The target is a SAM-dependent methyltransferase from Actinomycetes, possibly a single domain of it.

Target sequence: MRKTSIYLLGTGIKGTLHLTIETIQALRASRRVYVLHADDAVIEHVRQYCPDVEDMAPLYEGQTVRDDVYREISRRLVDAALETRPVSFLVHGHPLFLVSATEYTLELAESKGLRVSVLPAVSSFDTLLCDLGIDYGYGVQLYDTSTMLQAGWKPNPNVPLLLFQLASTLNRAVIKDDPDLKALAPIVDLLAPIYGGDHRVQVVWSAAHALESSSINELPIDDLVNTDLQLWRRPTLYVPAKI

Starting minibinder sequence: SNKTVLGLVQEGAEDLPLIIIIVIEGDKVIQVDLNIPIEVSAKLEDGIIILEQKNVEDEDDRLIFTIEPSDDGKTYTVKTNKGEVKVLKRKERR

The predicted pose of the binder on its target:
Amino acid sequence: MRKTSIYLLGTGIKGTLHLTIETIQALRASRRVYVLHADDAVIEHVRQYCPDVEDMAPLYEGQTVRDDVYREISRRLVDAALETRPVSFLVHGHPLFLVSATEYTLELAESKGLRVSVLPAVSSFDTLLCDLGIDYGYGVQLYDTSTMLQAGWKPNPNVPLLLFQLASTLNRAVIKDDPDLKALAPIVDLLAPIYGGDHRVQVVWSAAHALESSSINELPIDDLVNTDLQLWRRPTLYVPAKI
Amino acid sequence: SNKTVLGLVQEGAEDLPLIIIIVIEGDKVIQVDLNIPIEVSAKLEDGIIILEQKNVEDEDDRLIFTIEPSDDGKTYTVKTNKGEVKVLKRKERR
């Protein structure tokens, strides 16, 4: 059986509180940990398990398109694993939930004959269930917002809808500032004919560390373009089914 | 940015050491990583960090942590309003 060359790991959502036992063990086994995470506290915590930690956030400074950053990350991970193994890539949330760098790493590592182990982690979907207090195991529509819009998919109004990645709606560029209030206009244009502009939706922020509270802003669909939603905090849109 | 990252780890704990990581920018605490599932507010007064639990249903259950450096800054004493006292070692950065 081949030994793991690359671990693909997630921190979960709230600081390091969501680290699994198996993720901690993978970090301890790693020669080096590559971290993509906004919080310096999380990065410092990881040094308890592996002293050799590299923060990948500076790669965004040299690029204008996010996808180019994700491909550079994957190339660096594979190059590192060819030289010394195992190495870990540790991201916010779950490594296979809306993380293109993870997908590119899997493809590239396979082409080089490197074994990749992907470990489960708490995703933003998991914390969303807690924040809303709703069991969606009976049925839910879940989309990346830009993907739904670009594909022209129309949601079924009889099934609850979750839209992720609101802050980057139809925008592939590295985002430096909070988006314009009108960035969500394409979502309104799609949803308002289906649900009615007065249909109430919830914008949900999950707590990312001990100083933050989870919060919900409930508003009509039409008001999504008229409300400061603090999109830089990476909220999710919940659209309840029509009654 | 001129941030100070303070990594505090309980030594001698059998299974689950208390771990507290504080990020300070200027005179403000801007991040707290705590391996206890509570929400806190934070303040910094003369090198002493105070964490106060938020959103407590019963006010008698509210936790307050006072985190005070030793004279040489190599250890921190964490005291709670419930009478617990723990000594944490400051981990050096690389």
């Amino acid at each position: 059986m081949r030994k793991t060359s690359i671990y693909l790991l997630g921190t979960g959502i709230k600081g390091t509180l969501h680290l699994t036992i198996e993720t901690i063990q993978a970090l301890r086994a790693s020669r080096r940990v590559y971290v993509l995470h906004a919080d310096d506290a999380v990065i410092e915590h990881v040094r308890q398990y592996c002293p050799d930690v590299e923060d990948m956030a500076p790669l965004y400074e040299g690029q204008t398109v996010r996808d180019d950053v994700y491909r550079e990350i994957s190339r660096r991970l594979v190059d590192a694993a060819l030289e010394t193994r195992p190495v870990s890539f540790l991201v916010h949330g779950h490594p296979l939930f809306l993380v293109s760098a993870t997908e590119y790493t899997l493809e590239l590592a396979e082409s080089k004959g490197l074994r990749v182990s992907v470990l489960p982690a708490v995703s933003s979907f998991d914390t969303l269930l807690c924040d809303l207090g709703i069991d969606y195991g009976y049925g839910v529509q879940l989309y990346d917002t830009s993907t739904m819009l670009q594909a022209g998919w129309k949601p079924n109004p009889n099934v609850p809808l979750l839209l992720f990645q609101l802050a980057s709606t139809l925008n592939r560029a590295v985002i430096k500032d909070d988006p314009d209030l009108k960035a969500l206009a394409p979502i309104v244009d799609l949803l308002a004919p289906i649900y009615g502009g007065d249909h109430r939706v919830q914008v949900v922020w999950s707590a990312a560390h001990a100083l933050e509270s989870s919060s919900i802003n409930e508003l009509p669909i039409d008001d999504l373009v008229n409300t400061d939603l603090q999109l830089w905090r990476r909220p999710t849109l919940y659209v309840p089914a029509k009654i | 940015s001129n941030k100070t990252v303070l990594g505090l780890v309980q030594e001698g704990a059998e299974d689950l050491p208390l771990i507290i990581i504080i990020v300070i920018e200027g005179d403000k605490v801007i991040q707290v990583d705590l391996n206890i599932p509570i929400e806190v507010s934070a303040k910094l007064e003369d090198g002493i960090i105070i964490l106060e639990q938020k959103n407590v249903e019963d006010e008698d259950d509210r936790l307050i942590f006072t985190i005070e450096p030793s004279d040489d800054g190599k250890t921190y004493t964490v005291k709670t309003n419930k009478g617990e006292v723990k000594v944490l070692k400051r981990k050096e950065r690389r």

All structures and binding outcomes described here were computed rather than measured.

## Variant 1: positions 29 and 54

The binder's valine 29 was changed to arginine and lysine 54 to glutamine. Both had grazed the target's Leu211, and Lys54 also Ser213. Following these mutations, predicted binding was far weaker, with no reliable pose. Such marginal contacts did not explain the loss.

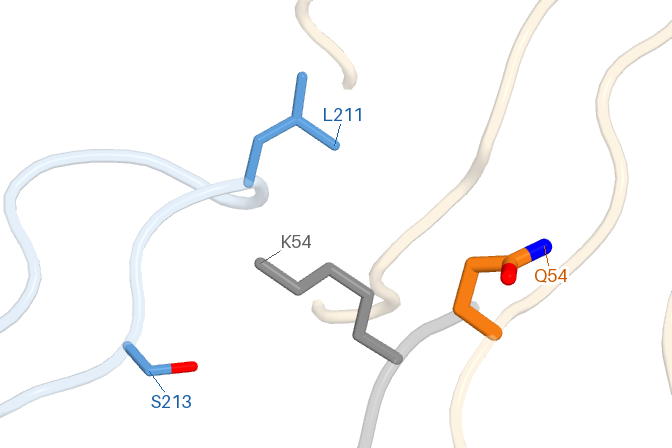
Lysine 54 to glutamine near the target's Leu211 and Ser213, with the old side chain gray, the new one orange and target residues blue. Here and below, any dashes link polar atoms that lie close in one sampled model; only those that persist from model to model count as bonds in the text.

## Variant 2: positions 21 and 40

Isoleucine 21 became methionine and valine 40 glutamine. Ile21, on strand 2, had rested against the target's helical Ala41, Glu44 and His45, while Val40, on strand 4, packed against the target's Ala210 and made a backbone hydrogen bond with it. With these introduced, binding was expected to weaken sharply, and the binder could not be placed confidently. Replacing β-branched residues with flexible ones may have loosened either strand.

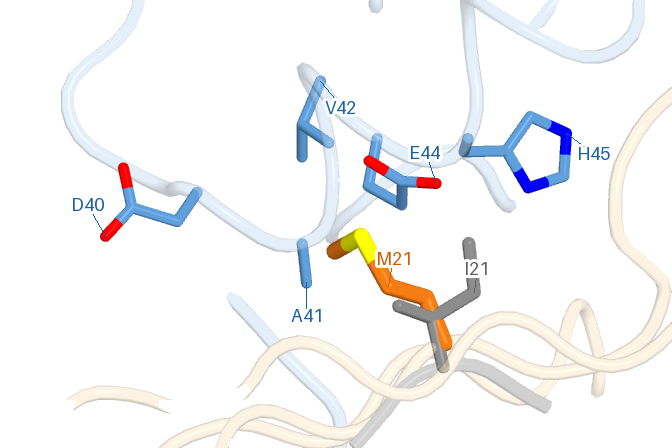
Isoleucine 21 to methionine, overlaid on the earlier pose by the target's Ala41, Glu44 and His45.

## Variant 3: positions 33 and 42

Aspartate 33 went to proline and alanine 42 to isoleucine. Asp33, on strand 3, had hydrogen-bonded to the target's Thr16 and His45; Ala42 only brushed its Leu211. The variant probably bound far less strongly, as the prediction gave no dependable complex. Proline lacks both a polar side chain and a backbone NH, and may have distorted this strand.

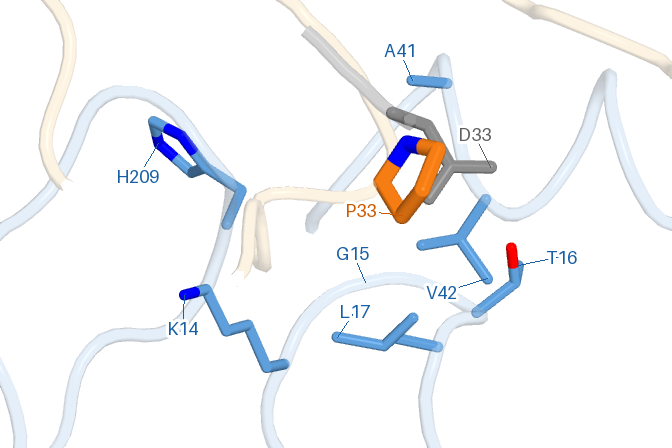
Aspartate 33 to proline, overlaid on the earlier pose near the target's Thr16, Ala41 and His209.

## Variant 4: positions 38 and 91

Isoleucine 38 became asparagine and lysine 91 arginine, both in loops. Ile38 had lightly touched the target's Lys14 and Ala210, and Lys91 its Gln48. The binder bearing them was predicted to engage much less tightly than the running best, and its placement was uncertain. The contacts gave no clear reason, though losing a hydrophobic side chain could have unsettled the binder's loop.

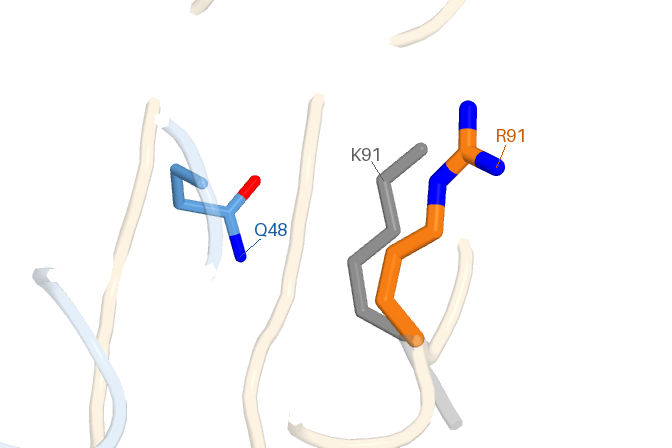
Lysine 91 to arginine, overlaid on the earlier pose beside the target's Gln48.

## Variant 5: positions 19, 21, 32 and 40

The mutations were isoleucine 19 to tyrosine, isoleucine 21 to histidine, valine 32 to serine and valine 40 to phenylalanine. Both isoleucines had leaned on the target's His45 helix, and both valines made backbone hydrogen bonds with its Ala210. Together the mutations severely impaired predicted binding, leaving no convincing pose. They altered size or polarity at two patches at once, so none could be singled out.

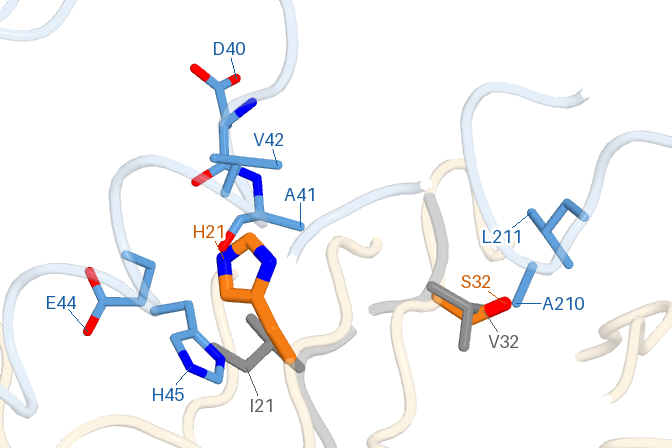
Isoleucine 21 to histidine and valine 32 to serine, overlaid on the earlier pose with the target's Ala41, His45, Ala210 and Leu211.

## Variant 6: positions 21, 33, 39 and 94

Isoleucine 21 went to leucine, aspartate 33 to arginine, glutamate 39 to glutamine and arginine 94 to phenylalanine. On the target, Ile21 had contacted the Ala41 helix, Asp33 had bonded to Thr16 and His45, Glu39 had bonded to Ser213, and Arg94 lay against Pro51. Relative to the running best, the predicted interaction was much weaker, without a trustworthy pose. Arginine may have been too long for position 33, but the other mutations could equally have contributed.

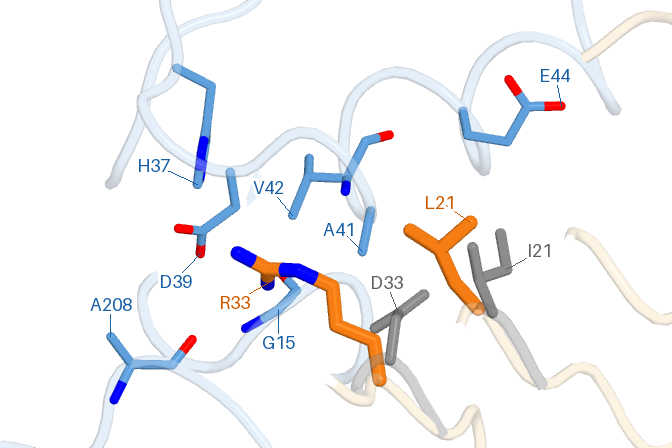
Aspartate 33 to arginine and isoleucine 21 to leucine, overlaid on the earlier pose near the target's Asp39, Ala41 and Glu44.

## Variant 7: positions 21, 33, 93 and 94

Isoleucine 21 went to valine, aspartate 33 to glutamine, arginine 93 to histidine and arginine 94 to glutamine. Besides the Ile21 and Asp33 contacts already described, Arg93 had formed a salt bridge with the target's Glu44, and Arg94 touched its Pro51. Following these mutations, predicted binding was far stronger, and the variant became the running best.

Gln33 packed among the target's Thr16, Ala41, Val42 and His209 and hydrogen-bonded to the Ala208 backbone. Val21 kept the target's Ala41 and Glu44 but released His45. His93 touched Glu44 without the salt bridge, and Gln94 had no lasting contact. The longer, neutral amide at 33 plausibly tied several target segments together, although its contribution was not isolated.

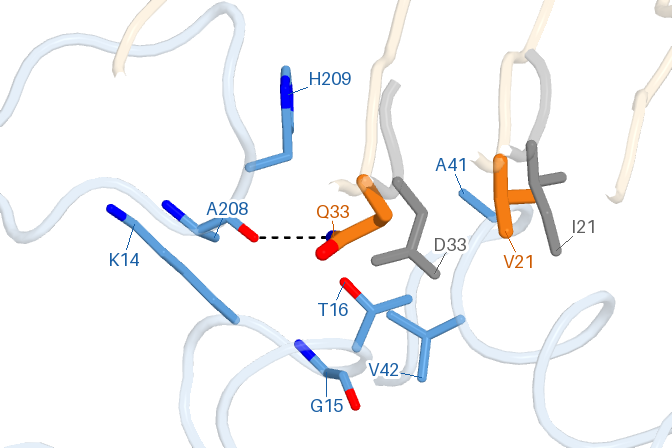
Aspartate 33 to glutamine and isoleucine 21 to valine, with the target's Thr16, Ala41, Val42, Ala208 and His209.

## Variant 8: positions 31 and 91

Glutamine 31 became glutamate and lysine 91 arginine. Gln31, on strand 3, had packed against the target's Asp39, Ala41 and His209 and bonded to the Ala41 backbone; Lys91 skimmed its Glu44 and Gln48. With these introduced, binding was expected to stay about the same, and neither was kept.

Glu31 retained the packing but lost the hydrogen bond and put a negative charge beside the target's Asp39. Arg91 bonded to the target's Arg47 backbone and lay against Gln48. The effects may have cancelled, or both may have been small.

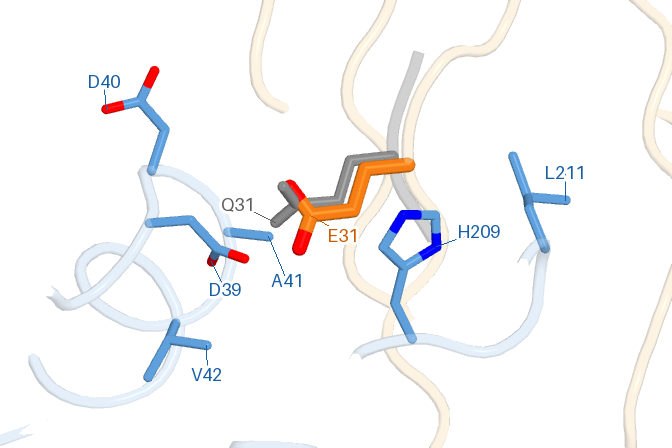
Glutamine 31 to glutamate beside the target's Asp39, Ala41 and His209.

## Variant 9: positions 14 and 31

Glutamine 31 to glutamate, at the same Asp39 edge of the target, was now paired with glutamate 14 to aspartate, a loop position with no steady contact. The variant probably bound about as strongly as the running best, which stayed in place. Asp14 made no lasting contact either, and Glu31 kept its packing and the bond to the target's Ala41. Like charge evidently cost little here, even without Arg91.

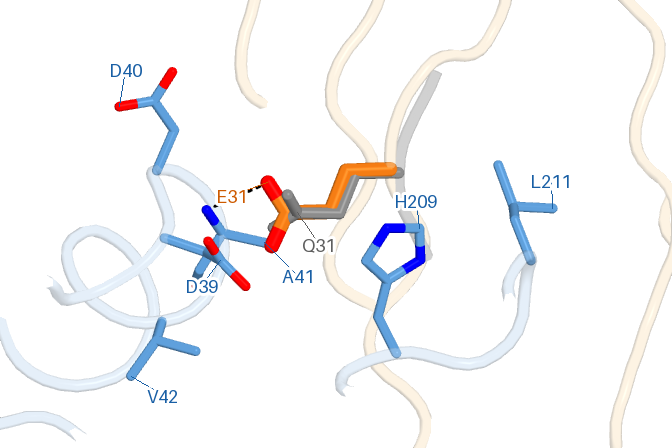
Glutamine 31 to glutamate, with the target's Asp39, Asp40 and Ala41.

## Variant 10: positions 31 and 34

Glutamine 31 was shortened to asparagine, and leucine 34 became isoleucine. Gln31 had the contacts just described, while Leu34 had bonded through its backbone to the target's Thr16 and packed against Ala210. The binder bearing these was predicted to engage about as tightly as the running best, and was not carried forward.

Asn31 and Gln33 both gained hydrogen bonds to the target's Asp39, whereas Ile34 made only glancing contacts and His93 moved from the target's Glu44 to Arg47. Gains and losses may have balanced.

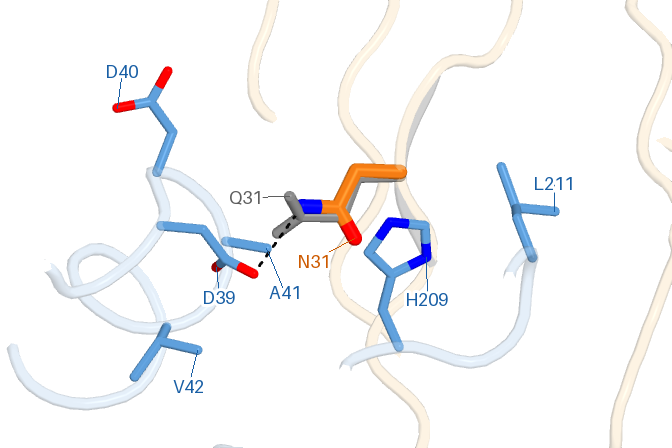
Glutamine 31 to asparagine near the target's Asp39 and His209.

## Variant 11: positions 9 and 31

Valine 9 went to tyrosine and glutamine 31 to threonine. Val9, on strand 1, had scarcely reached the target's Gln48, while Gln31 sat against its Asp39, Ala41 and His209. The pair improved predicted binding and became the running best.

Tyr9 packed against the target's His45 and Gln48 and hydrogen-bonded to His45. Thr31 touched only the target's His209, and Gln33 gained a bond to Asp39. Since position 31 had been tolerant, and that Asp39 bond had appeared before without a net gain, tyrosine's reach across the helix was the likelier cause, though untested alone.

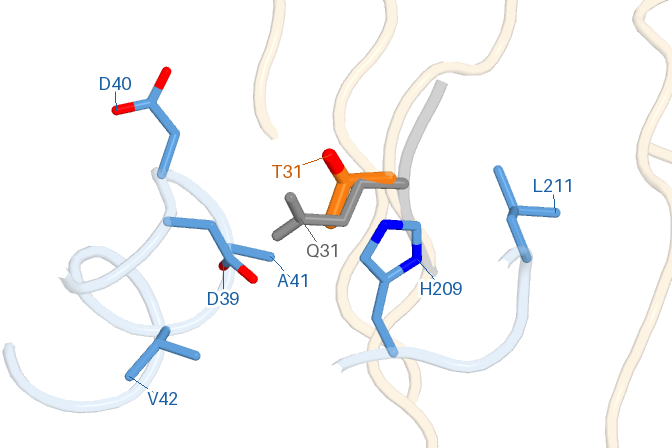
Glutamine 31 to threonine, with the target's Asp39, Ala41 and His209.

## Variant 12: positions 33 and 79

Glutamine 33 reverted to aspartate, and lysine 79 became threonine. Gln33 had been nestled among the target's Thr16, Ala41, Val42 and His209, bonding to Asp39 and the backbones of Gly15 and Ala208; Lys79 had no steady contact. Relative to the running best, the predicted interaction was far weaker.

Neither new residue held the target, and Tyr9 lost the target's His45 and Lys91 its Gln48. Aspartate is shorter and lacks the amide's hydrogen-bond donor, so it probably could not anchor the binder as glutamine had.

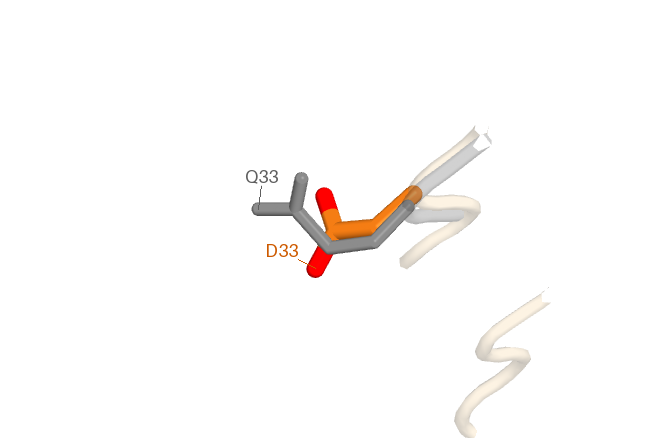
Glutamine 33 to aspartate, with the old binder overlaid on the new pose and no target residue near enough to draw.

## Variant 13: positions 32 and 33

Valine 32 to alanine accompanied glutamine 33 to aspartate. Next to the Gln33 network, Val32 had packed against the target's Ala210 and Leu211. Following these mutations, predicted binding was far weaker, with no well-defined complex. Alanine could still make the backbone bond to Ala210, but offers less nonpolar surface, which may have compounded the loss of glutamine.

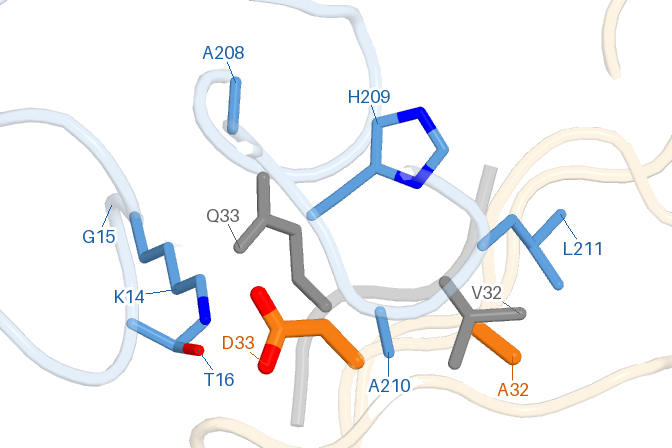
Glutamine 33 to aspartate and valine 32 to alanine, overlaid on the earlier pose by the target's Thr16, His209, Ala210 and Leu211.

## Variant 14: positions 21 and 34

Valine 21 became tryptophan and leucine 34 glutamine. Val21 had rested on the target's Ala41 and Glu44, and Leu34 contacted its Thr16 and Ala210. With these introduced, binding was expected to weaken greatly.

Gln34 preserved leucine's contacts, and Trp21 added packing and a hydrogen bond with the target's His45. Tyr9, however, lost both His45 and Gln48, suggesting that the bulky indole displaced it. The more polar residue at 34 may also have cost something.

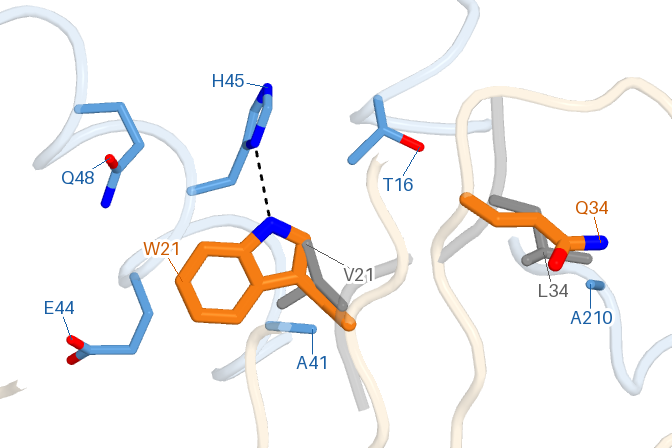
Valine 21 to tryptophan and leucine 34 to glutamine, with the target's Thr16, His45, Gln48 and Ala210.

## Variant 15: positions 21, 32, 35 and 38

The mutations were valine 21 to methionine, valine 32 to isoleucine, asparagine 35 to glutamine and isoleucine 38 to tyrosine. The valines had packed against the target's Ala41 helix and Ala210 loop respectively, while Asn35 grazed its Thr16 and Leu17, and Ile38 its Ala210. The variant probably bound far less strongly, and no credible pose was predicted. Every replacement was larger, so crowding was a possible cause.

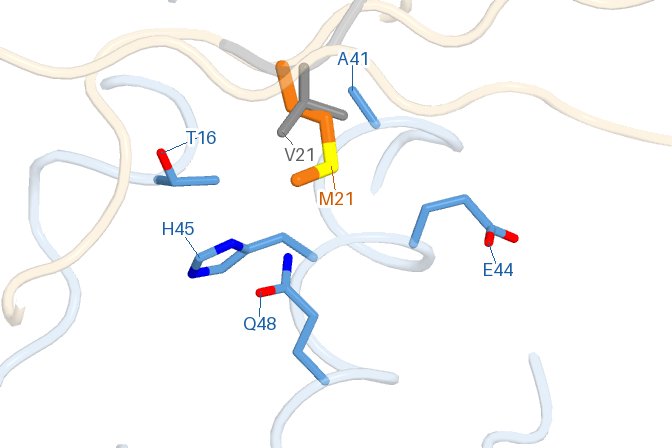
Valine 21 to methionine near the target's Ala41, Glu44 and His45.

## Variant 16: positions 21, 31, 33 and 36

Valine 21 to isoleucine, threonine 31 to glutamine and glutamine 33 to aspartate restored starting residues, alongside isoleucine 36 to glutamine. On the target, Val21 had touched Ala41 and Glu44, Thr31 met His209, Gln33 bridged Gly15, Asp39 and Ala208, and Ile36 brushed Leu17. This binder was predicted to engage less tightly than the running best.

Asp33 merely packed against the target's Gly15 and Thr16, Gln31 shifted to Asp39, and Gln36 still brushed Leu17. Ile21 regained the target's His45 while Tyr9 lost His45 and Gln48, echoing the tryptophan variant. A new bond from Lys54 to the target's Leu211 backbone apparently did not compensate.

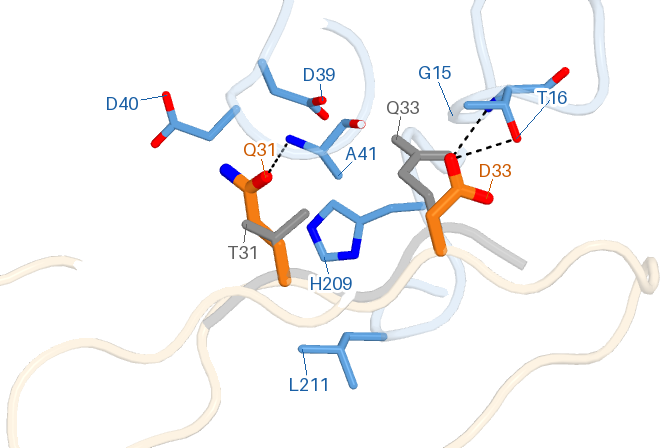
Glutamine 33 to aspartate and threonine 31 to glutamine, with the target's Gly15, Thr16, Asp39 and His209.

## Variant 17: positions 21 and 33

Only valine 21 to isoleucine and glutamine 33 to aspartate were made, replacing the small contact on the target's Ala41 and Glu44 and the amide that reached its Gly15, Asp39 and Ala208. The pair severely impaired predicted binding, and no pose could be trusted. This supported a role for one or both positions in variant 7's gain, though the contacts did not explain why variant 16 suffered less.

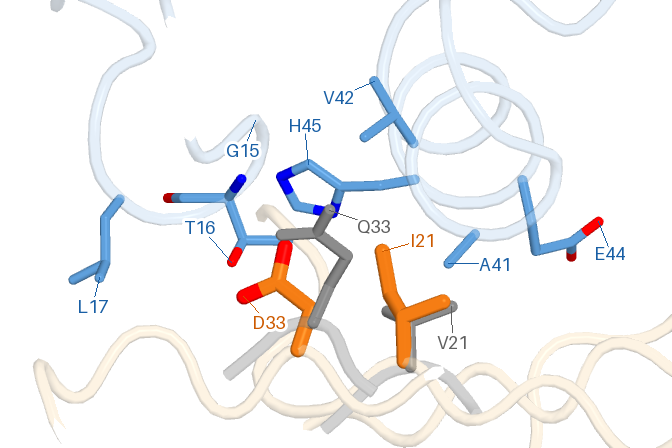
Glutamine 33 to aspartate and valine 21 to isoleucine, overlaid on the earlier pose by the target's Thr16, Ala41 and His45.

## The resulting design

Variant 11 was the best overall, carrying Tyr9, Val21, Thr31, Gln33, His93 and Gln94. It was predicted to bind far better than the starting design, with a confidently modelled interface.

Final sequence: SNKTVLGLYQEGAEDLPLIIVIVIEGDKVITVQLNIPIEVSAKLEDGIIILEQKNVEDEDDRLIFTIEPSDDGKTYTVKTNKGEVKVLKRKEHQ

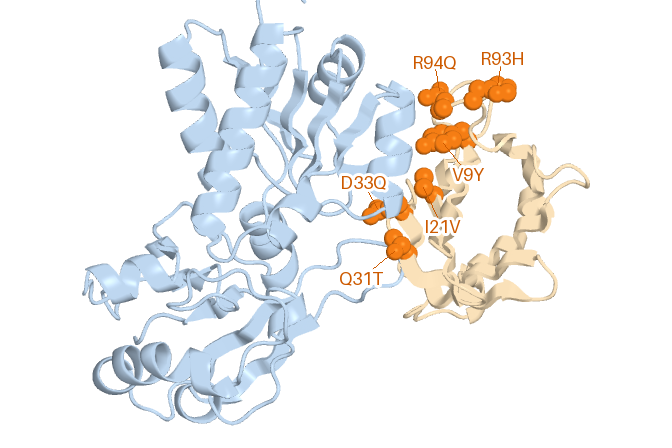
The final complex, with the target pale blue, the binder pale orange and side chains differing from the start as orange spheres.

The predictions favored a neutral glutamine at binder position 33, reaching between the target's Gly15, Asp39 and Ala208. Against the target's helix, they favored a small valine at 21 on Ala41 and Glu44, with a tyrosine at 9 covering His45 and Gln48. At the target's Ala210 loop, they favored keeping the compact hydrophobic Val32 and Val40, with their backbone hydrogen bonds, and Leu34. The binder's Lys3 salt bridge to Asp40 and Glu39 bond to Ser213 also persisted, although their importance was not established. Position 31 accepted several polar side chains, and the salt bridge from 93 appeared dispensable.

The changes to avoid, on these predictions, were aspartate, proline or arginine at 33, anything larger than valine at 21, and replacement of the valines at 32 and 40. Because mutations always came in combination, these preferences remain inferences.